# Redesigning a nanobody against a tRNA-binding domain

The target is the tRNA-binding domain of methionine--tRNA ligase from Chlorobium limicola: DFLKVDLRVATVLGAEKVKKAGKLLKLQLKVGTEARQVLAGIAQFYSPEEMVGKQVVLVANLAERTIRGEISQGMILAVEGADGRLCVVEPVGDEINGQQIQ

The starting nanobody, numbered sequentially along its chain, is: QVQLVESGGGSVQAGGSLRLSCAASGSTSSIILMGWFRQAPGKEREGVAALFTTGDYTYYANSVKGRFTVSLDNAKNTVYLQMNSLKPEDTALYYCAALALVLVPGGRLKQEVYWGQGTQVTVSA

Predicted starting complex, target first:
Amino acid sequence: DFLKVDLRVATVLGAEKVKKAGKLLKLQLKVGTEARQVLAGIAQFYSPEEMVGKQVVLVANLAERTIRGEISQGMILAVEGADGRLCVVEPVGDEINGQQIQ
Amino acid sequence: QVQLVESGGGSVQAGGSLRLSCAASGSTSSIILMGWFRQAPGKEREGVAALFTTGDYTYYANSVKGRFTVSLDNAKNTVYLQMNSLKPEDTALYYCAALALVLVPGGRLKQEVYWGQGTQVTVSA
Repeated sequence: DFLKVDLRVATVLGAEKVKKAGKLLKLQLKVGTEARQVLAGIAQFYSPEEMVGKQVVLVANLAERTIRGEISQGMILAVEGADGRLCVVEPVGDEINGQQIQ
Repeated sequence: QVQLVESGGGSVQAGGSLRLSCAASGSTSSIILMGWFRQAPGKEREGVAALFTTGDYTYYANSVKGRFTVSLDNAKNTVYLQMNSLKPEDTALYYCAALALVLVPGGRLKQEVYWGQGTQVTVSA
């Protein structure tokens, strides 16, 4: 139950930096027919411009959180390299928006 | 492939503390979530605590909130469970688990779960 993580392919529709939170991007995601807002601590490594249009992996079954006054409706996945850089997980195969990763 | 090795279990009197460790090796960069489960004799395995390897989301079972703390040392690929104010009902075999994302042929992502062998925690009254 606890490790039943609902992973979905989502498309970034919009992105912007969060005022006075230099590490956060605010992302507007399309997940199938739904929209979600997610905050992600990737701003040191990704610009808003380069995020728009990307497909990302959304953890869809997390409780909403308020972070720095903004609502976050999930989390996108990233991995950390040995040098401390974050790399967003990007589906690049035949996955389609809204698809659940089994 | 990921291998998980737990340590730190043992016997302690009620009210005491223990710290469990779980070291991950192998393809550890693919791990997205690590956590702890436990199983007492005659009961179903239950989740205890978990965290994502990036981000700040953590999860705790209601029975352990305020007493147990899960943490991660990314440099060592090691997750810890600090168990304070232990009770006899915390007696169980504690398992480390990791959830990884792997690529399969065709470029699709798939979730894989790995389990450790478990470490015994015994809390006497």

Structures and outcomes alike are computed rather than measured, with each effect drawn from comparing modelled interfaces.

1. After L33D, T54K and L101S, predicted affinity stands far below that of the starting design, which remains the template. Originally, binder Leu33 rests against target Leu3, Thr54 hydrogen-bonds to the backbone of target Ala78, and Leu101 meets target Leu7 and Leu77. The candidate has no reliable docked position, plausibly because charged and polar groups suit these greasy surfaces poorly.

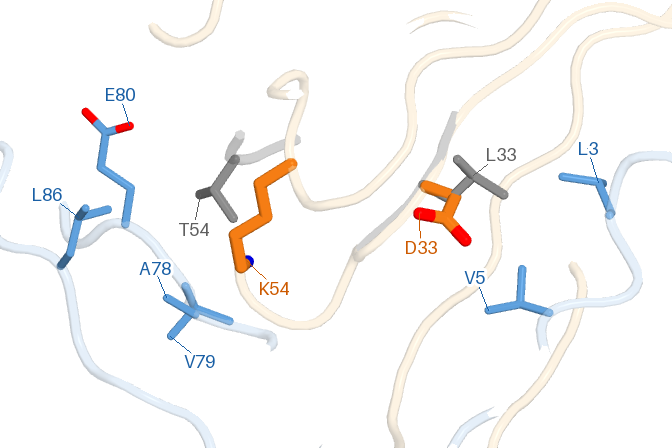
L33D and T54K are overlaid on the earlier design's pose near target Leu3 and Ala78, with old side chains gray, new ones orange and target residues blue. Each close-up shows one of several predicted models, with close polar atoms joined by dashes; some don't hold up in repeat predictions, and the text doesn't count them.

2. With G35Y, T54V and Y57W, predicted affinity increases, and this candidate becomes the template. Tyr35 in CDR1 reaches target Phe2 and Leu3 and hydrogen-bonds to the Leu3 backbone, though the binder's Phe37 loses Leu3. In CDR2, Val54 trades threonine's hydrogen bond for nonpolar contact with target Ala78, Val79 and Leu86, while Trp57 keeps tyrosine's partners. The added hydrophobic contact may explain the gain.

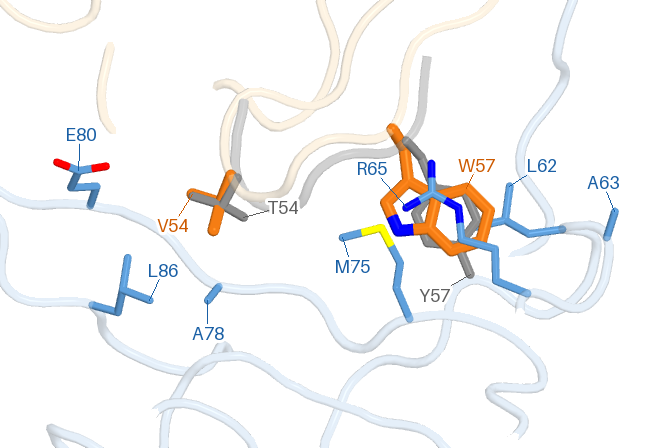
Y57W and T54V are shown with target Leu62, Arg65, Met75, Ala78 and Leu86.

3. Together, W57Y, Y59D and G107R are predicted to enhance affinity, and all are carried forward. The restored Tyr57 lies against target Leu62 and Arg65 but lacks tryptophan's contact with Met75. Asp59 exchanges target Leu3 and Leu62 for Phe2, and Arg107 in CDR3 only grazes the target, as glycine did. Framework Asn74 gains a hydrogen bond to target Glu80, but the contacts offer no clear cause for the improvement.

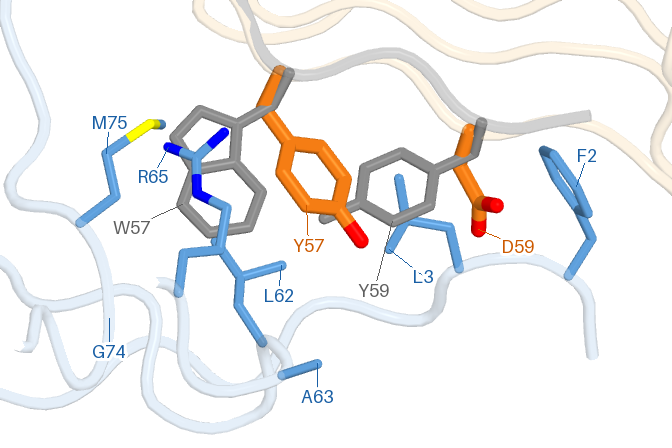
W57Y and Y59D appear beside target Phe2, Leu3, Leu62, Arg65 and Met75.

4. The predicted effect of D59Y, Q111R and E112Q on binding is a reduction, so the template stays. Tyr59 leaves target Phe2 and returns to Leu3 and Leu62. In CDR3, Arg111 keeps glutamine's contacts and adds a hydrogen bond to the backbone of target Val5, while binder Leu109 loses its backbone hydrogen bond to target Glu95. Neither residue at 112 makes steady contact. With gains and losses mixed, no single replacement can be blamed.

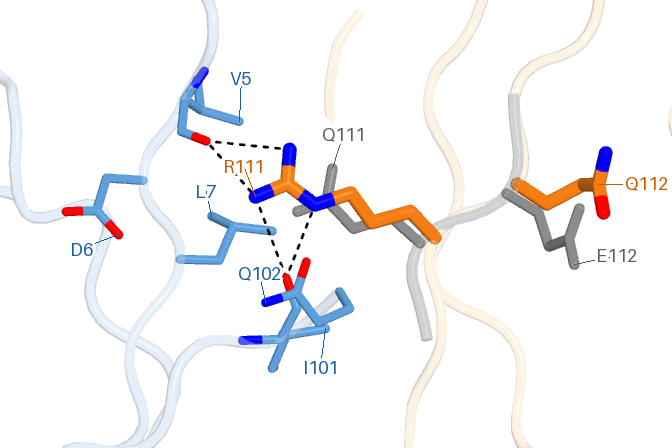
Q111R and E112Q are drawn with target Val5, Leu7, Ile101 and Gln102.

5. Built into the template, L33I, L101Y and Q111N greatly loosen predicted binding, and the candidate cannot be placed with confidence. In the template, Leu33 touches target Leu3, Leu101 skims a hydrophobic patch around target Leu7 and Leu77, and Gln111 hydrogen-bonds to the backbone of target Ile101. The shorter asparagine may fall short of that backbone, and tyrosine may crowd the patch.

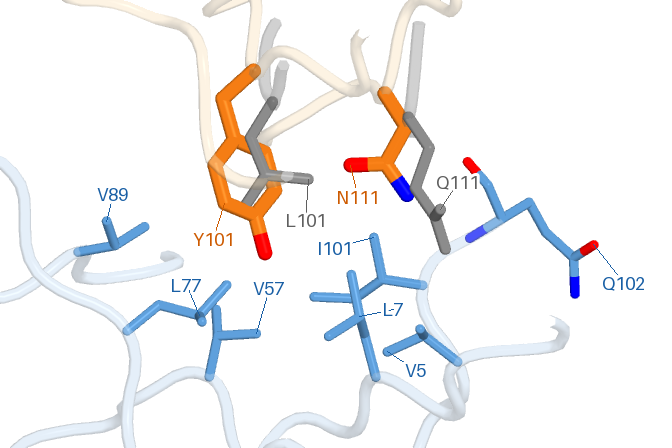
Q111N and L101Y are shown among target Leu7, Leu77, Val89, Ile101 and Gln102.

6. Following V54A, Y57F and G106E, modelled affinity falls far below the template's. Ala54 retains target Ala78 but loses Val79 and Leu86, and binder Leu33 slips off target Leu3. Phe57 keeps tyrosine's partners and adds target Met75, while position 106 stays clear of the interface. Lost hydrophobic contact at 54 is a likely contributor, though the missing tyrosine hydroxyl or the new charge could also matter.

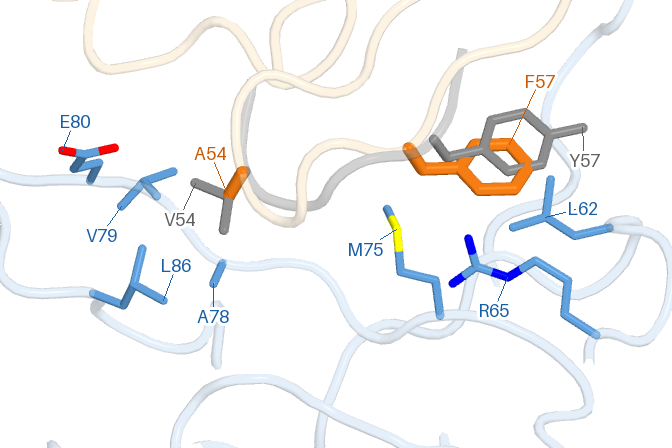
V54A and Y57F appear with target Leu62, Arg65, Met75, Ala78, Val79 and Leu86.

7. With Y35G, Q111R and E112Q, computed affinity rises, making this the new template. Removing Tyr35 gives up its hold on target Phe2 and Leu3, and framework Phe37 and Trp115 now meet Leu3 as binder Leu33 loosens from it. Arg111 again adds the hydrogen bond to the backbone of target Val5. Candidate 4 shares both CDR3 replacements, so the opposite outcomes point to keeping Asp59, restoring Gly35, or both.

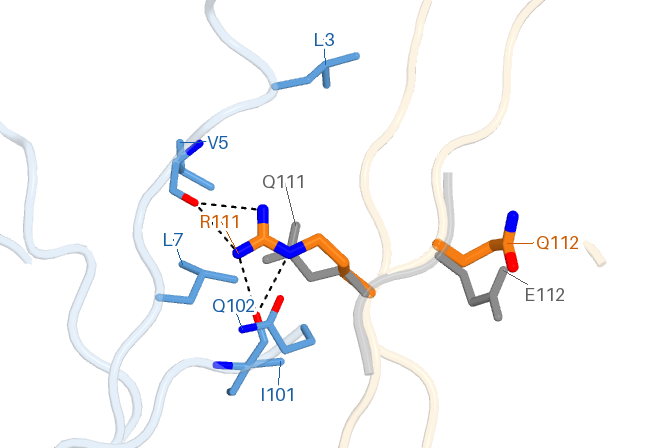
Q111R and E112Q are shown beside target Leu3, Val5, Leu7, Ile101 and Gln102.

8. The combination of S29F, F52M and K110R is predicted to reduce affinity, and is dropped. Phe52 in CDR2 spans target Val5, Val59, Met75 and Leu77, whereas Met52 keeps only Met75. Binder Tyr57 also loses target Arg65. Arg110 settles against target Gln102, and Phe29 brushes target Val79 just as serine did. A flexible methionine probably covers this hydrophobic surface less well than a broad ring.

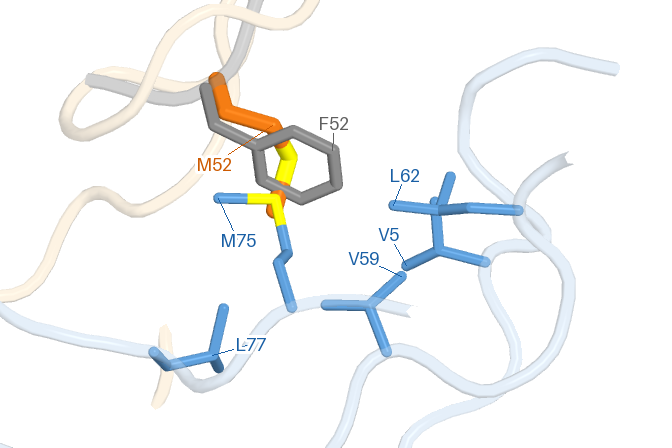
F52M is drawn with target Val5, Val59, Leu62, Met75 and Leu77.

9. For I31R, A97I and L101M, the expected effect on binding is a large reduction. Met101 makes firmer contact with target Leu77 and Ile101 than leucine did, but binder Leu109 loses target Ile101, perhaps displaced by it. Positions 31 and 97 remain marginal, near target Val79 and Leu3 respectively. These modest shifts do not explain so large a drop.

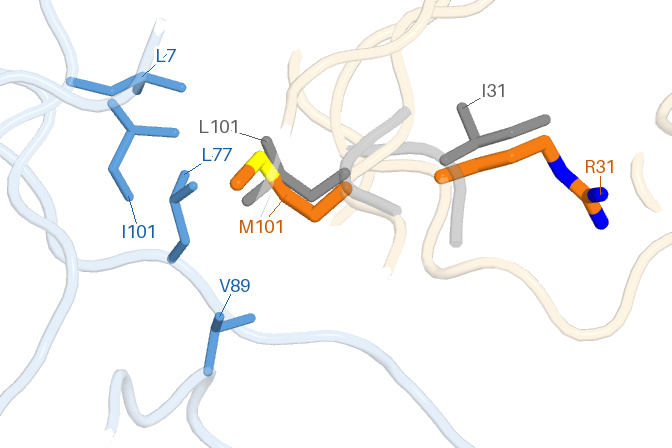
L101M and I31R are shown with target Leu7, Leu77, Val89 and Ile101.

10. Introducing F52I, D56V and A97V greatly weakens predicted binding. Ile52 holds target Val59 and Met75 but misses Val5 and Leu77. Beside it in CDR2, uncharged Val56 cannot form aspartate's salt bridge with target Arg65. Val97 gains a closer fit to target Leu3, apparently too little to offset losing both the ring and the charge pair.

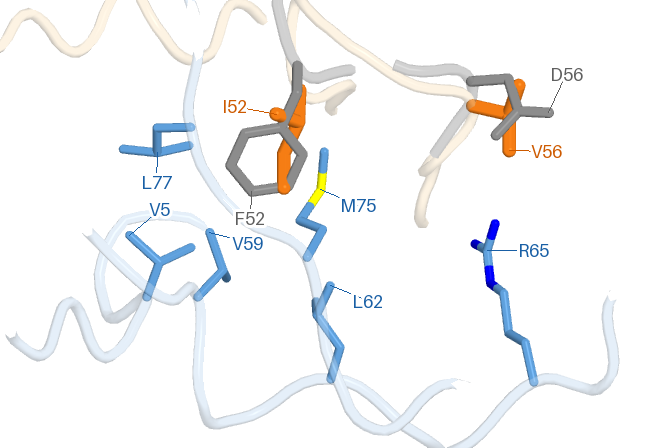
F52I and D56V appear with target Val5, Val59, Arg65, Met75 and Leu77.

11. After I32L, D59S and L101W, predicted affinity stands far below the template's, with no dependable binding arrangement. In the template, Ile32 in CDR1 leans on target Leu77 and Asp59 on target Phe2. Leu101 only skirts the patch containing Leu77, yet tryptophan may be too large for that space. Leucine's different branching at 32 could disturb the same area.

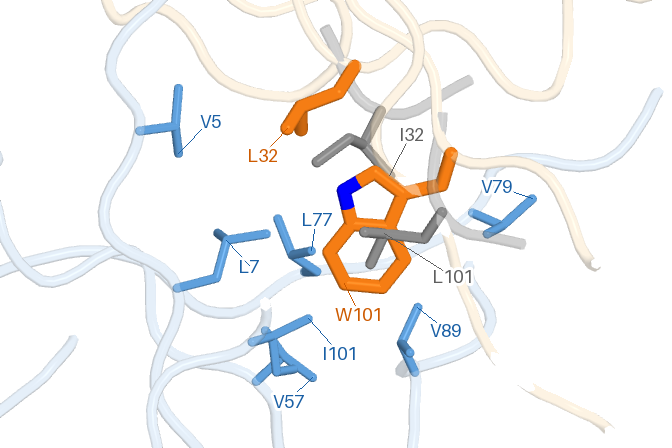
L101W and I32L are drawn among target Leu7, Leu77, Val79, Val89 and Ile101.

12. With F52L, D59V and L99G, expected affinity decreases sharply, and the complex has no convincing structure. The candidate gives up the Phe52 ring, changes the residue facing target Phe2, and strips the side chain from Leu99, which lightly touches target Leu3 and Val5. Leucine may underfill the ring's site, while glycine may make CDR3 floppier.

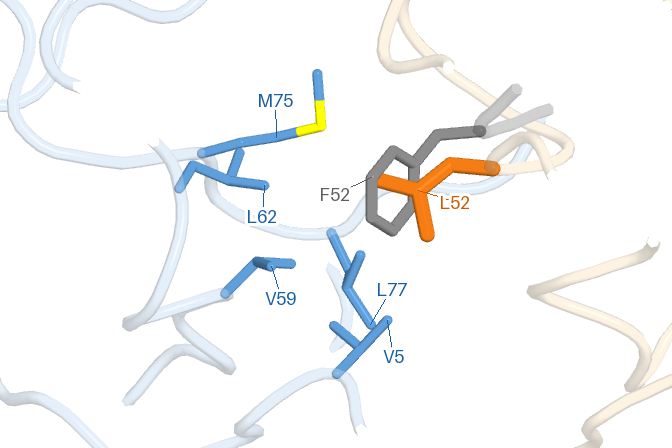
F52L is shown against target Val5, Val59, Leu62, Met75 and Leu77.

13. As a set, F52I, K110N and R111W are predicted to be strongly affinity-reducing, leaving the binder's placement uncertain. Lys110 is peripheral in the template, but Arg111 hydrogen-bonds to the backbone of target Val5 and Ile101. A rigid indole is unlikely to reproduce those bonds, and isoleucine at 52 has already shown reduced reach in candidate 10.

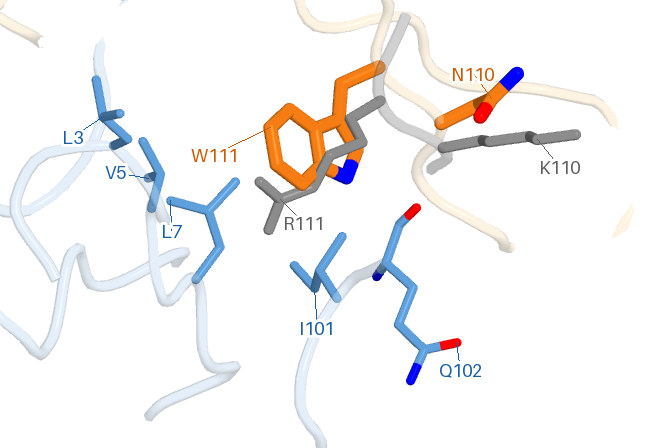
R111W and K110N appear beside target Val5, Leu7, Ile101 and Gln102.

14. The modelled effect of L33S, F52K and R108K is a steep loss of binding, with no trustworthy pose. In the template, Leu33 lightly borders target Phe2, Leu3 and Val5, and Arg108 has no steady partner. Lysine at 52 would put a charge on the hydrophobic surface that phenylalanine covers, which is probably costly, and serine removes more nonpolar bulk nearby.

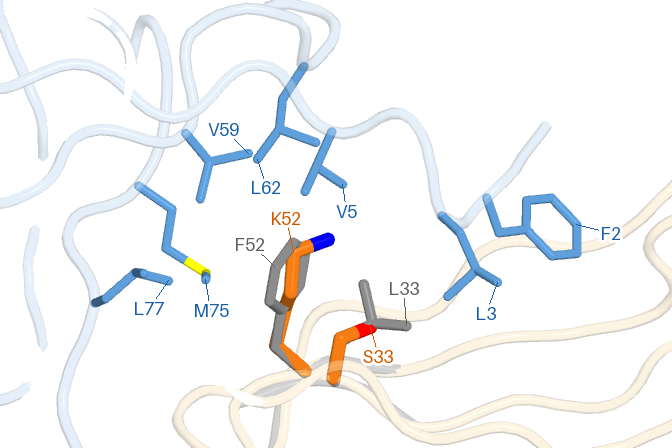
F52K and L33S are overlaid on the earlier design's pose near target Phe2, Leu3, Val5, Val59, Met75 and Leu77.

15. Placed in the template, Y57W, L99Y and L109Y loosen predicted binding considerably. Trp57 keeps target Leu62 but loses Arg65, and Tyr99 grazes target Phe2 in place of Leu3 and Val5. Tyr109 still meets target Ile101, but binder Arg111 loses its contact and backbone pairing with target Gln102. Since Trp57 was part of an improvement in candidate 2, the larger CDR3 rings are plausible culprits.

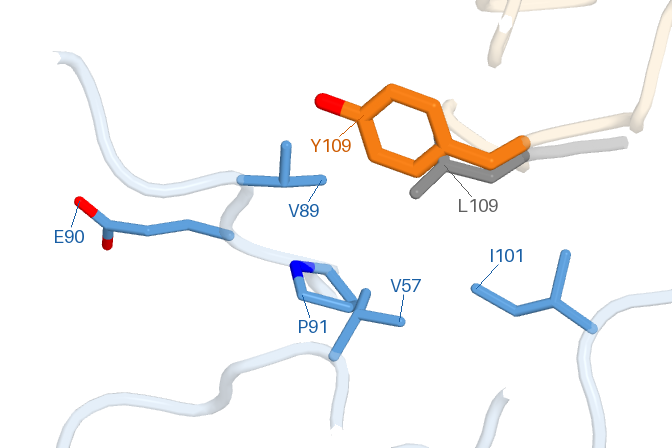
L109Y is drawn with target Val57, Val89, Glu90, Pro91 and Ile101.

16. Following F52L, R108K and R111T, computed affinity lies far below the template's, and no reliable complex emerges. The change at 108 is conservative and involves no steady contact. Threonine, however, is probably too short to reach the backbone of target Val5 and Ile101 as arginine does, and leucine again replaces the broad ring at 52.

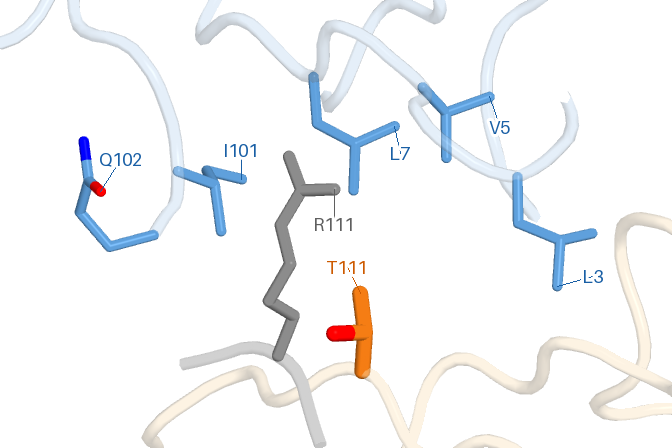
R111T is shown with target Leu3, Val5, Leu7, Ile101 and Gln102.

Candidate 7 is the best design overall, with a confidently modelled interface and far better predicted binding than the start. It carries T54V, Y59D, G107R, Q111R and E112Q.

Its sequence is: QVQLVESGGGSVQAGGSLRLSCAASGSTSSIILMGWFRQAPGKEREGVAALFTVGDYTDYANSVKGRFTVSLDNAKNTVYLQMNSLKPEDTALYYCAALALVLVPGRRLKRQVYWGQGTQVTVSA

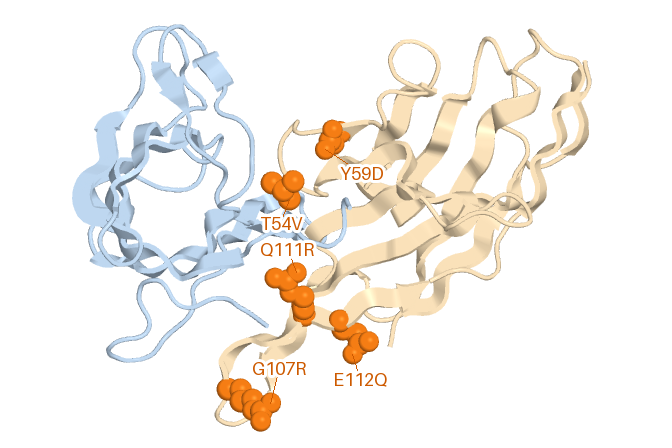
The whole final complex has the target in pale blue, the binder in pale orange, and side chains that differ from the start as orange spheres.

The predictions favor a binder that covers this target's hydrophobic surface with well-fitted side chains and adds polar anchors, although every replacement was tested in company. In CDR2, that means phenylalanine at 52 over target Val5, Val59, Met75 and Leu77, and valine at 54 against Ala78, Val79 and Leu86. Asp56 supplies the negative charge for target Arg65, Tyr57 lays a ring against Leu62 and Arg65, and Asp59 sits by Phe2.

In CDR3, the models favor a long hydrogen-bond donor at 111, with arginine reaching the backbone of target Val5 and Ile101, and leucine at 109 against Ile101. Elsewhere, binder Ile32 covers target Leu77, and Asn74 hydrogen-bonds to target Glu80. Binder Phe37, Ala50, Val113 and Trp115 surround the target's Phe2 and Leu3, with no side chain needed at 35.

The predictions argue against losing the ring at 52, shrinking 54, removing the charge at 56, or putting short or aromatic residues at 111. They also counsel care with binder Leu33, Leu99 and Leu101: these touch the target only lightly in the final design, yet every candidate that replaces one is predicted to bind far worse.